# Side-chain swaps in an antibody Fv against a YgiT-type zinc finger protein

The starting design is an antibody Fv modelled against a bacterial YgiT-type zinc finger domain-containing protein, where it lies across a helix and the neighbouring strands and loops. All structures here, and all gains, losses and ties, are computed rather than measured.

Target: MTCDLCGSPVKEQMVTYTIQLGDKLVVVEHVPAKVCIQCGERLYSPDTVERLQKTVWEQRSPARMLQTPVFDFAAK

Starting design: VH: QVQLVQSGAEVKKPGASVKVSCKASGYTFAIYAINWVRQAPGQGLEWMGDIMPGDDSTQYDKKFQGRVTMTRDTSISTAYMELSRLRSDDTAVYYCARRAFLERRLYGMDVWGQGTTVTVSS VL: DIQMTQSPSFLSASVGDRVTITCRASQGIRRYLAWYQQKPEKAPKRLIYAASSLESGVPSRFSGSGSGTEFTLTISSLQPEDFATYYCQQSYNTPYTFGQGTKLEIK

A model of the two together, with the target as the first chain:
């Protein structure tokens, strides 16, 4: 199995999936993916995507909340 | 047993409207996009547009902009496509198909309805 | 809009043959391409997603390759149930356009 961007091998591994929905940032950890070892491109199975969609949509019982700094590029 | 079941065949006159329904079962309807694709007799597939989960935002091919409306009612797991000001060249089989919302570029449409034949003739 | 061009439009082949169908995009679409099979009076069925990933339950004689602008669908040993029309579809940008189709007929 090879990457469509660079032709390098892909490996199965657990990744962190991050998505911004409007003004919300949602993080899903330990997502199984096939990942290009050279460029980092990811492929998720349809079953994994279905689980991601439910998790991101419902946002119930988060394992924890992350505090992340937000900066305004225009500020001094 | 994921499936999409569409409403029955329609015969319409030019200038009329048609509304095709697409009822989902066997999966969580609210979290998938629904695409609409048509196929004129003897012709290829033509993507018409989609409706996205959440805010029900829509994207339409410019060919149909102003004549098509795609909606859904998640309480009954049903999507709708309405095409107005029908012409004879709108005669086609109309399909609904689901598409993942996340990573939607990668997957195409995995489950299709059986199709609804719409015939537009004088 | 992104144009998708399939070749050939028609293909006649025998059971057991190796067949290749080509799809070309008018601009780069990376791997955002799916292949569908459609039998007469039936809805299309997805065979391949992400250019080369085989759908669960699709026989391994089907394979897809390519990225960017050039893509192929290959059937390594044609079976009687494979006679159908095949479509590619890009999902890079809306409208999500299809190729014109390749009708595969029994010789």
């Amino acid at each position: 199995m090879t990457c469509d961007l660079c032709g390098s091998p892909v490996k199965e591994q657990m990744v962190t999936y991050t998505i911004q929905l409007g003004d919300k940032l949602v993080v899903v950890e330990h997502v199984p993916a096939k990942v290009c070892i050279q460029c980092g491109e990811r492929l998720y199975s349809p079953d994994t995507v279905e689980r991601l969609q439910k998790t991101v949509w419902e946002q119930r019982s988060p394992a924890r909340m992350l505090q992340t700094p937000v900066f305004d590029f225009a500020a001094k | 047993q994921v499936q999409l079941v569409q409403s029955g065949a329609e015969v319409k006159k030019p200038g009329a409207s048609v509304k095709v329904s697409c009822k989902a079962s066997g999966y969580t309807f609210a979290i998938y996009a629904i695409n609409w694709v048509r196929q004129a007799p003897g012709q290829g597939l033509e993507w018409m547009g989609d409706i996205m989960p959440g805010d029900d935002s829509t994207q339409y091919d410019k060919k149909f902009q102003g004549r098509v409306t795609m909606t859904r009612d998640t309480s009954i797991s049903t999507a709708y496509m309405e095409l107005s000001r029908l012409r004879s060249d709108d005669t086609a089989v109309y399909y609904c198909a689901r598409r993942a919302f996340l990573e939607r570029r990668l997957y195409g449409m995995d489950v299709w309805g059986q199709g609804t034949t719409v015939t537009v003739s004088s | 809009d992104i144009q998708m061009t399939q070749s050939p439009s028609f293909l006649s082949a025998s059971v057991g043959d190796r067949v290749t169908i080509t799809c070309r995009a008018s601009q780069g679409i990376r791997r955002y391409l799916a292949w569908y099979q459609q039998k007469p009076e039936k809805a299309p069925k997805r065979l391949i997603y992400a250019a080369s990933s085989l759908e669960s339950g699709v026989p391994s004689r089907f394979s897809g390759s390519g990225s960017g602008t050039e893509f192929t669908l290959t059937i390594s040993s044609l079976q009687p149930e494979d006679f159908a029309t095949y479509y590619c579809q890009q999902s890079y940008n809306t409208p999500y356009t299809f190729g014109q189709g390749t009708k595969l007929e029994i010789k």

Numbering is sequential along each chain, with no antibody scheme applied. In CDR-H3, heavy Phe101, Leu102 and Glu103 meet the target helix (Val49 to Val56) and strand residues Tyr17 and Leu21, while heavy Leu106 and Tyr107 reach target Leu43 and Tyr44. Heavy Ile31 and Pro53 rest against target Trp57. Light Arg30 and Arg31 face the target's acidic Asp4 and Glu41, and light Tyr49 lies on target Pro46.

Each candidate is one swap in the template, meaning the best design so far.

## Heavy Glu103 to Asp

The heavy Glu103 to Asp candidate is predicted to lose affinity. Glutamate hydrogen-bonds to target Tyr17 and nestles against Tyr17, Tyr44 and Val49, whereas the aspartate candidate cannot be placed reliably. Since the charge is unchanged, the shorter reach is the likely problem. Glu103 stays.

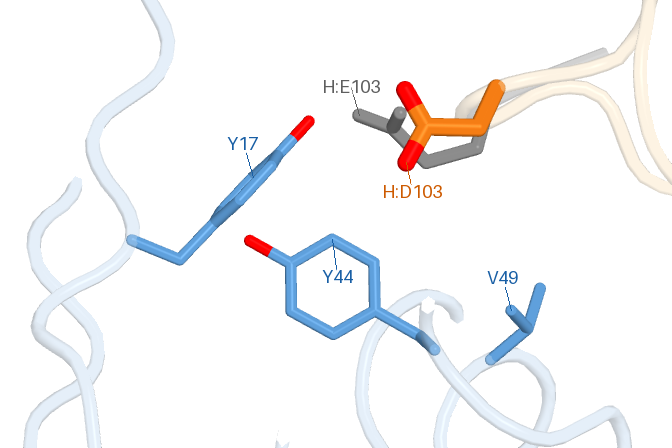
Heavy Glu103 (gray) to Asp (orange), with target Tyr17, Tyr44 and Val49 in blue. Each close-up shows one of several predicted models, with close polar atoms joined by dashes; only those that persist from model to model count as bonds in the text.

## Heavy Thr28 to Arg

For heavy Thr28 to Arg, the predicted outcome is essentially no change in affinity. This CDR-H1 threonine grazes target Lys54. Arginine forms a salt bridge with target Glu58, and heavy Tyr107 picks up target Ser45. A peripheral ion pair may barely repay the cost of shedding water. The template keeps threonine.

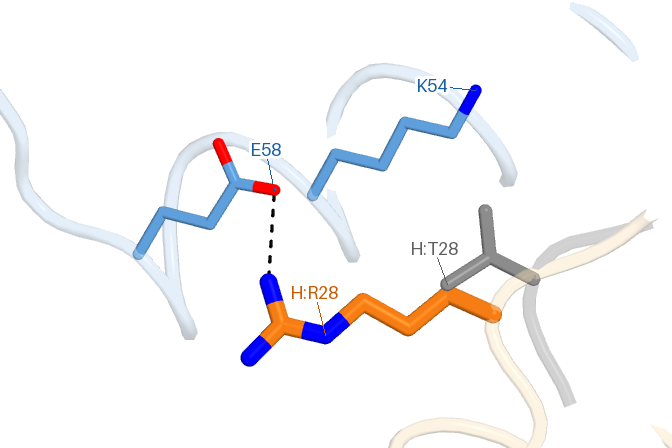
Heavy Thr28 to Arg, with target Lys54 and Glu58.

## Light Tyr49 to Val

The light Tyr49 to Val candidate probably binds about as strongly as the template. Both side chains rest on target Pro46, suggesting that a small nonpolar group serves as well as a ring at this framework position. The swap is not carried forward.

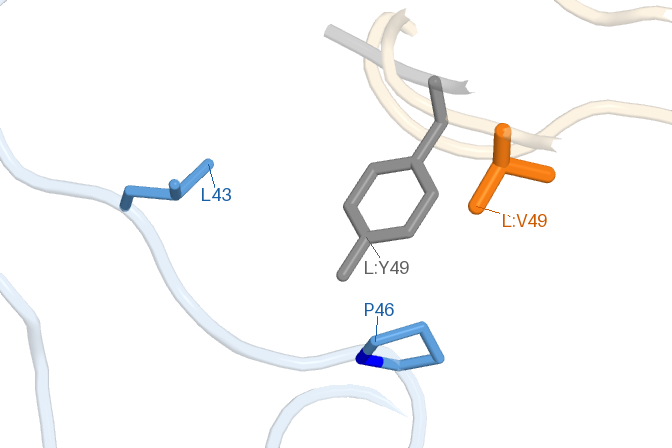
Light Tyr49 to Val, with target Leu43 and Pro46.

## Light Arg31 to Gly

Against the template, light Arg31 to Gly likely ties on binding. This CDR-L1 arginine makes salt bridges with target Asp4 and Glu41, plus packing and a backbone hydrogen bond with Asp4. Glycine only brushes Asp4, so those interactions seem to contribute little overall. The template is unchanged.

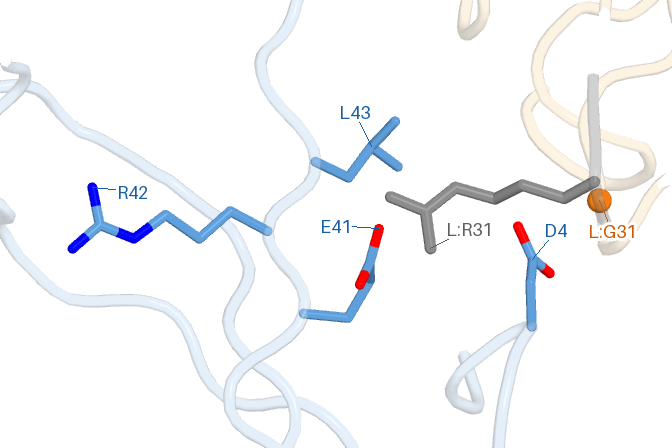
Light Arg31 to Gly, with target Asp4, Glu41, Arg42 and Leu43.

## Heavy Leu102 to Ile

With heavy Leu102 to Ile, affinity probably stays level with the template. Isoleucine preserves leucine's packing against target Tyr17, Leu52, Gln53 and Val56 and its backbone hydrogen bond to Gln53, while heavy Tyr107 adds packing on target Tyr44. This largely hydrophobic patch appears to accept either branching pattern. Leucine is retained.

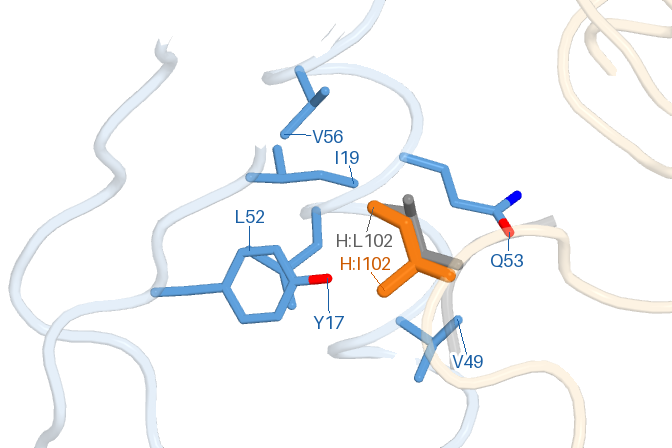
Heavy Leu102 to Ile, with target Tyr17, Leu52, Gln53 and Val56.

## Heavy Gly54 to Ser

With heavy Gly54 to Ser, the Fv may well bind much as before, according to the prediction. Serine turns a glancing CDR-H2 contact with target Trp57 into real packing, but a small polar group presumably buries too little surface to matter. Glycine stays.

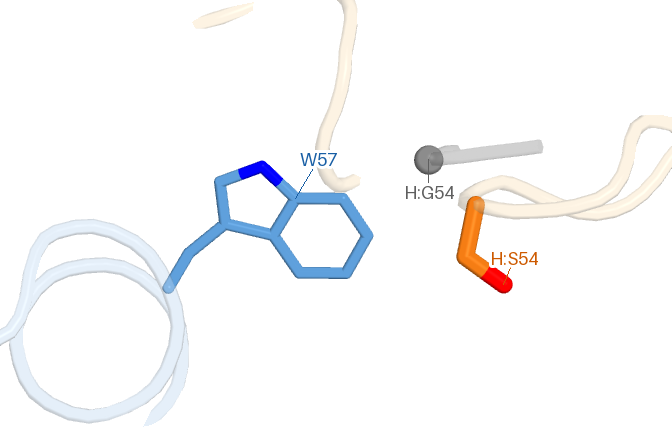
Heavy Gly54 to Ser, beside target Trp57.

## Heavy Tyr32 to Gln

The heavy Tyr32 to Gln candidate is expected to lose affinity. This CDR-H1 tyrosine only skims target Glu50 and Gln53, yet glutamine leaves the complex without a trustworthy model. The contacts do not explain this, though the ring may help support the binding loops. The template keeps tyrosine.

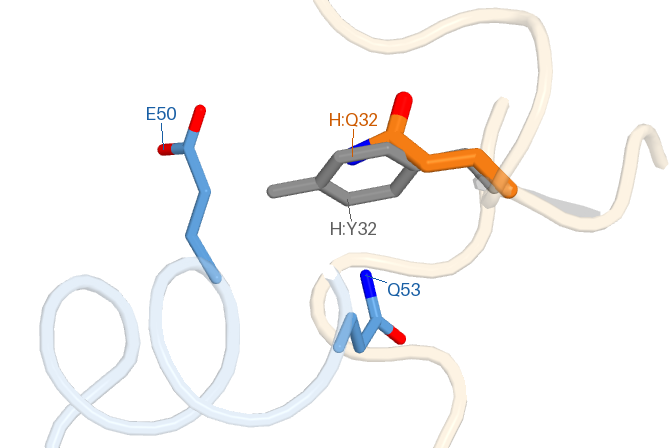
Heavy Tyr32 to Gln, laid onto the template's pose, with target Glu50 and Gln53.

## Heavy Leu102 to Gln

For heavy Leu102 to Gln, the predicted outcome is a loss of affinity. Leucine sits among target Tyr17, Leu52, Gln53 and Val56, and no dependable arrangement emerges with glutamine. Given that isoleucine is tolerated, the likely cost is burying a polar amide against a mostly nonpolar surface. The swap is dropped.

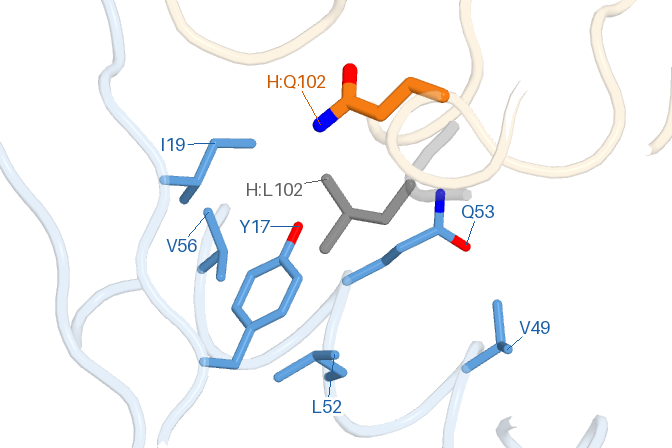
Heavy Leu102 to Gln, with target Tyr17, Leu52, Gln53 and Val56.

## Light Ala50 to Phe

The light Ala50 to Phe candidate is predicted to bind about as strongly as the template. In CDR-L2, the ring leans on target Leu43, which alanine hardly reaches. Heavy Tyr107 gains a hydrogen bond to the backbone of target Ser45, but light Arg31 loses its salt bridge to target Asp4. These changes may cancel or simply be small. Alanine stays.

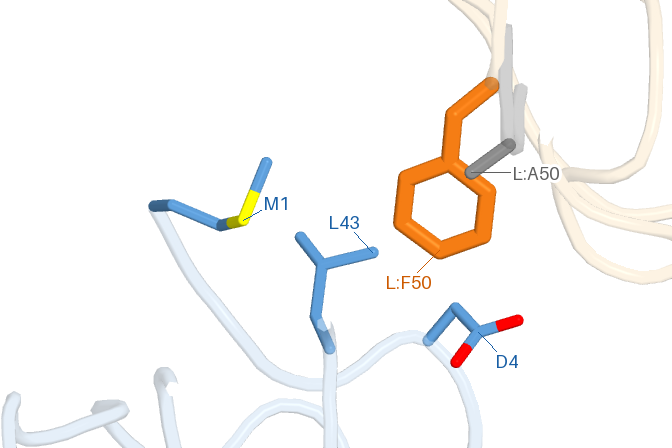
Light Ala50 to Phe, with target Met1, Asp4 and Leu43.

## Heavy Phe101 to Trp

Against the template, heavy Phe101 to Trp likely wins on predicted binding. Phenylalanine contacts target Leu21 and makes a backbone hydrogen bond to target Gln53. Tryptophan keeps both and spreads onto Gln53, Val56 and Trp57 of the target helix. The larger indole plausibly covers surface between strand and helix that the phenyl ring leaves open. This candidate becomes the template.

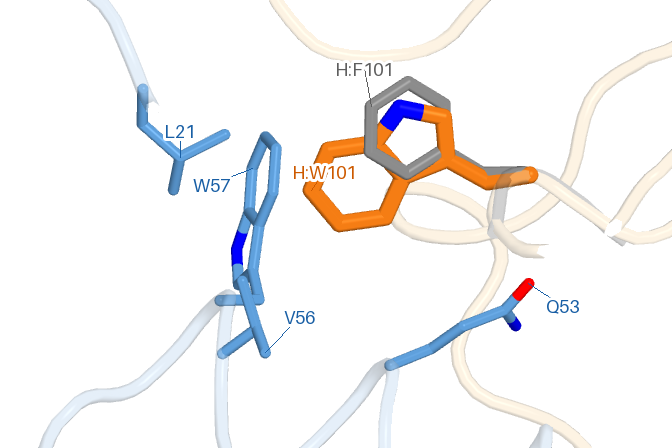
Heavy Phe101 to Trp, with target Leu21, Gln53, Val56 and Trp57.

## Heavy Glu103 to Tyr

With heavy Glu103 to Tyr, modelled affinity sinks far below the template's. Glutamate fits against target Tyr17, Tyr44 and Val49 and hydrogen-bonds to Tyr17, while the tyrosine candidate finds no convincing placement. Together with the aspartate result, this suggests a site that needs a carboxylate on a slender side chain of glutamate's length. Glu103 stays.

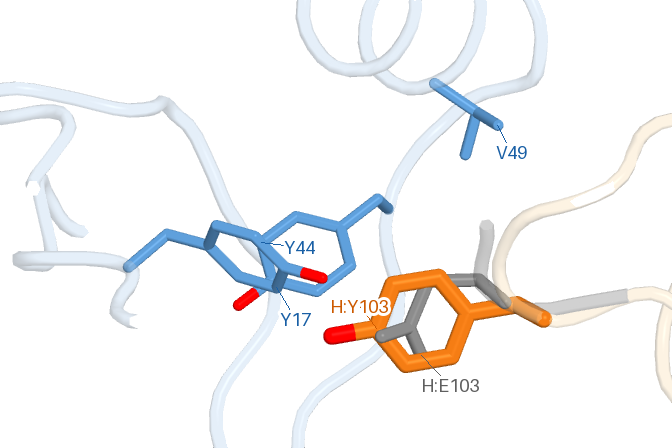
Heavy Glu103 to Tyr, with target Tyr17, Tyr44 and Val49.

## Heavy Tyr32 to Asn

With heavy Tyr32 to Asn, the Fv is expected to bind far less avidly. Tyrosine's contact with target Glu50 and Gln53 is again too faint to account for the result, and the asparagine complex cannot be modelled with confidence. Both amide swaps remove the ring, which fits a structural role within the antibody. Tyrosine is retained.

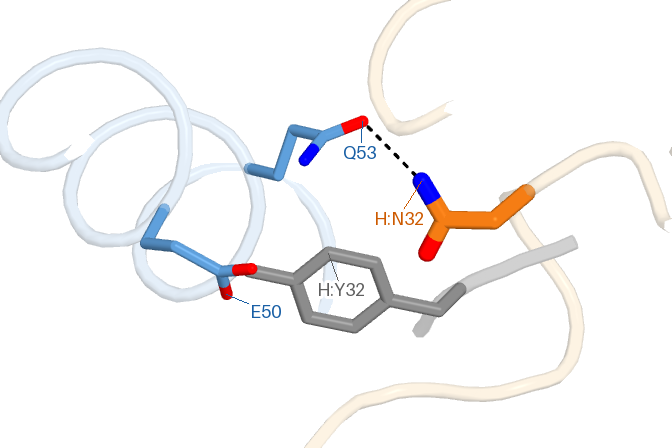
Heavy Tyr32 to Asn, with target Glu50 and Gln53.

## Heavy Leu106 to Tyr

The heavy Leu106 to Tyr candidate is predicted to gain affinity. Leucine offers only packing against target Leu43. Tyrosine keeps that and adds a hydrogen bond to target Glu41, so a ring with a polar tip seems to suit this mixed nonpolar and acidic strand. Elsewhere, heavy Tyr32 settles onto target Glu50 and light Ala50 onto target Leu43. The swap joins heavy Trp101 in the template.

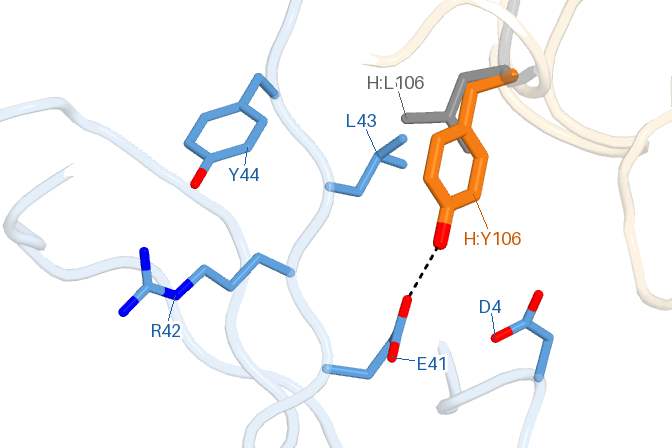
Heavy Leu106 to Tyr, with target Glu41, Arg42 and Leu43.

## Heavy Glu103 to Tyr, alongside heavy Tyr106

For heavy Glu103 to Tyr in the updated template, the predicted outcome is a large loss of affinity. Glutamate here hydrogen-bonds to target Tyr17 and lies against Tyr17 and Tyr44, while tyrosine again yields no reliable complex. The change at heavy position 106 apparently does nothing to accommodate a ring here. The swap is dropped.

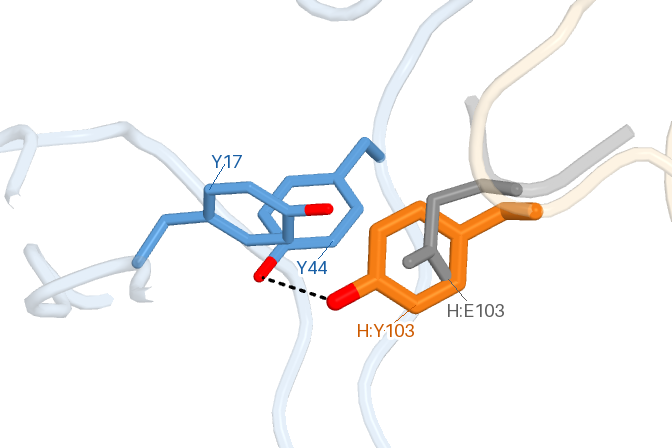
Heavy Glu103 to Tyr, with target Tyr17 and Tyr44.

## Heavy Ala100 to Phe

The heavy Ala100 to Phe candidate is computed to bind more strongly. This CDR-H3 alanine scarcely reaches target Val49 and Gln53, whereas phenylalanine lies along the target helix on Pro46, Val49, Glu50 and Gln53. Heavy Tyr107 gains packing on target Leu43, though heavy Ala30 eases off target Trp57 and heavy Tyr32 off target Glu50. Filling the space beside the helix seems to outweigh those losses. This candidate becomes the template.

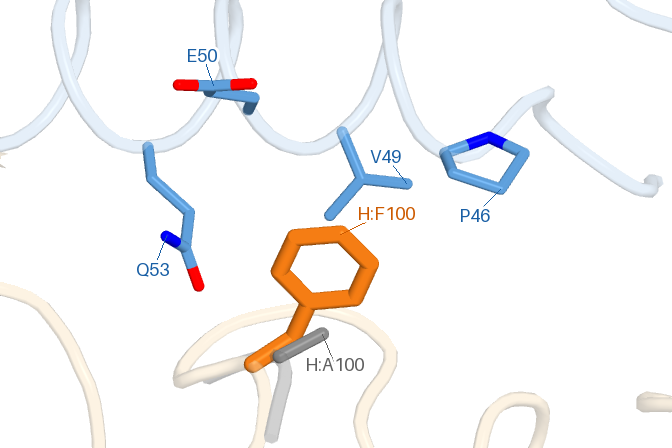
Heavy Ala100 to Phe, with target Pro46, Val49, Glu50 and Gln53.

## Light Ser53 to Asp

Against the template, light Ser53 to Asp likely ties on predicted binding. This CDR-L2 serine grazes target Leu43, while aspartate forms a salt bridge with target Lys34. As at heavy position 28, water may compete too well for an outlying ion pair to help. Serine stays.

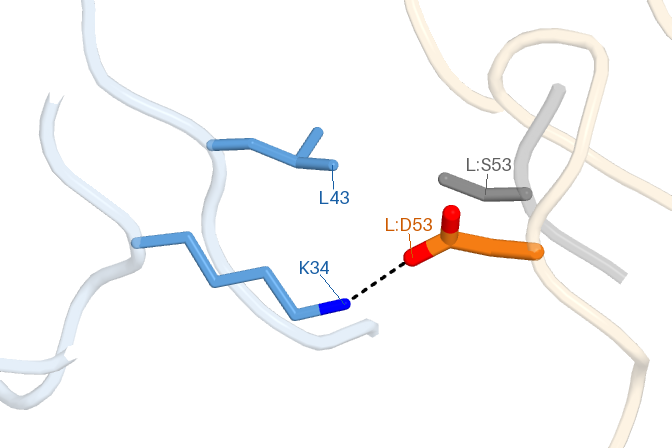
Light Ser53 to Asp, with target Lys34 and Leu43.

## Light Arg30 to Lys

With light Arg30 to Lys, computed affinity stays about level with the template. Arginine touches target Leu5 and pairs with target Glu41, whereas lysine holds no lasting contact. These CDR-L1 interactions appear dispensable, at least while the positive charge remains. The template keeps arginine.

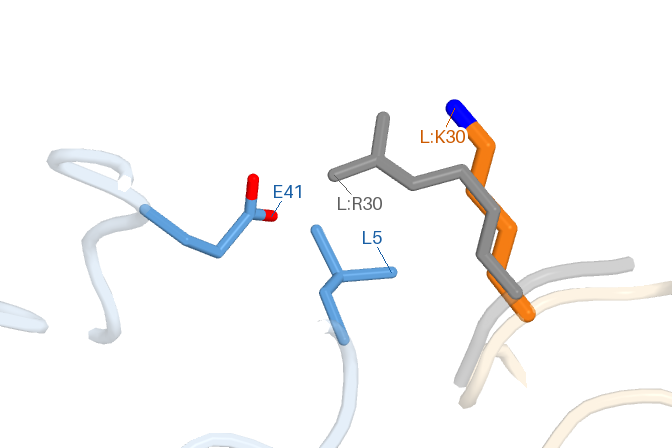
Light Arg30 to Lys, with target Leu5 and Glu41.

## Heavy Ala100 to Phe, Phe101 to Trp and Leu106 to Tyr together

The best design carries these three CDR-H3 swaps. It is predicted to bind far better than the starting design, and its interface is modelled with confidence.

Final design: VH: QVQLVQSGAEVKKPGASVKVSCKASGYTFAIYAINWVRQAPGQGLEWMGDIMPGDDSTQYDKKFQGRVTMTRDTSISTAYMELSRLRSDDTAVYYCARRFWLERRYYGMDVWGQGTTVTVSS VL: DIQMTQSPSFLSASVGDRVTITCRASQGIRRYLAWYQQKPEKAPKRLIYAASSLESGVPSRFSGSGSGTEFTLTISSLQPEDFATYYCQQSYNTPYTFGQGTKLEIK

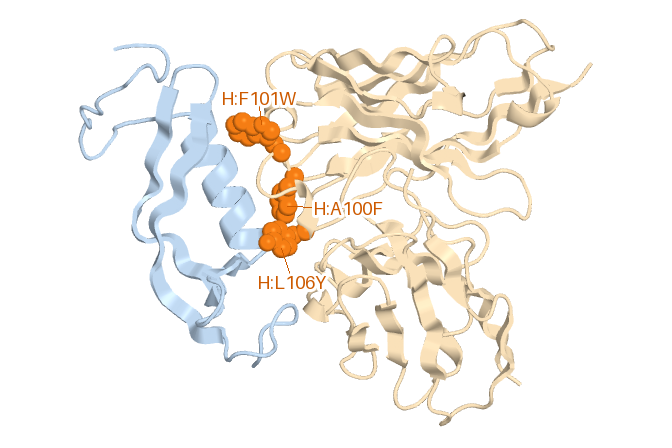
The final complex, with the target in pale blue, the Fv in pale orange and the side chains that differ from the start as orange spheres.

## What this target wants from a binder

The predictions favor an interface carried by CDR-H3, with aromatic side chains that extend existing contacts. Heavy position 100 prefers phenylalanine along the target helix, heavy 101 tryptophan between target Leu21 and Trp57, and heavy 106 tyrosine, covering target Leu43 while hydrogen-bonding to Glu41. Heavy 102 wants a branched hydrophobic residue, either leucine or isoleucine, and heavy 103 wants glutamate facing target Tyr17. Heavy Tyr32 is best kept despite its slight contact. Heavy Tyr107 hydrogen-bonds to the backbone of target Tyr44, but no swap tests its importance.

The predictions disfavor a shorter acid or a bulky ring at heavy 103, a polar amide at heavy 102, and an amide in place of the ring at heavy 32. They are largely indifferent to the light-chain swaps tried and to salt bridges added or removed at the rim, so a new contact alone is weak evidence of a better design.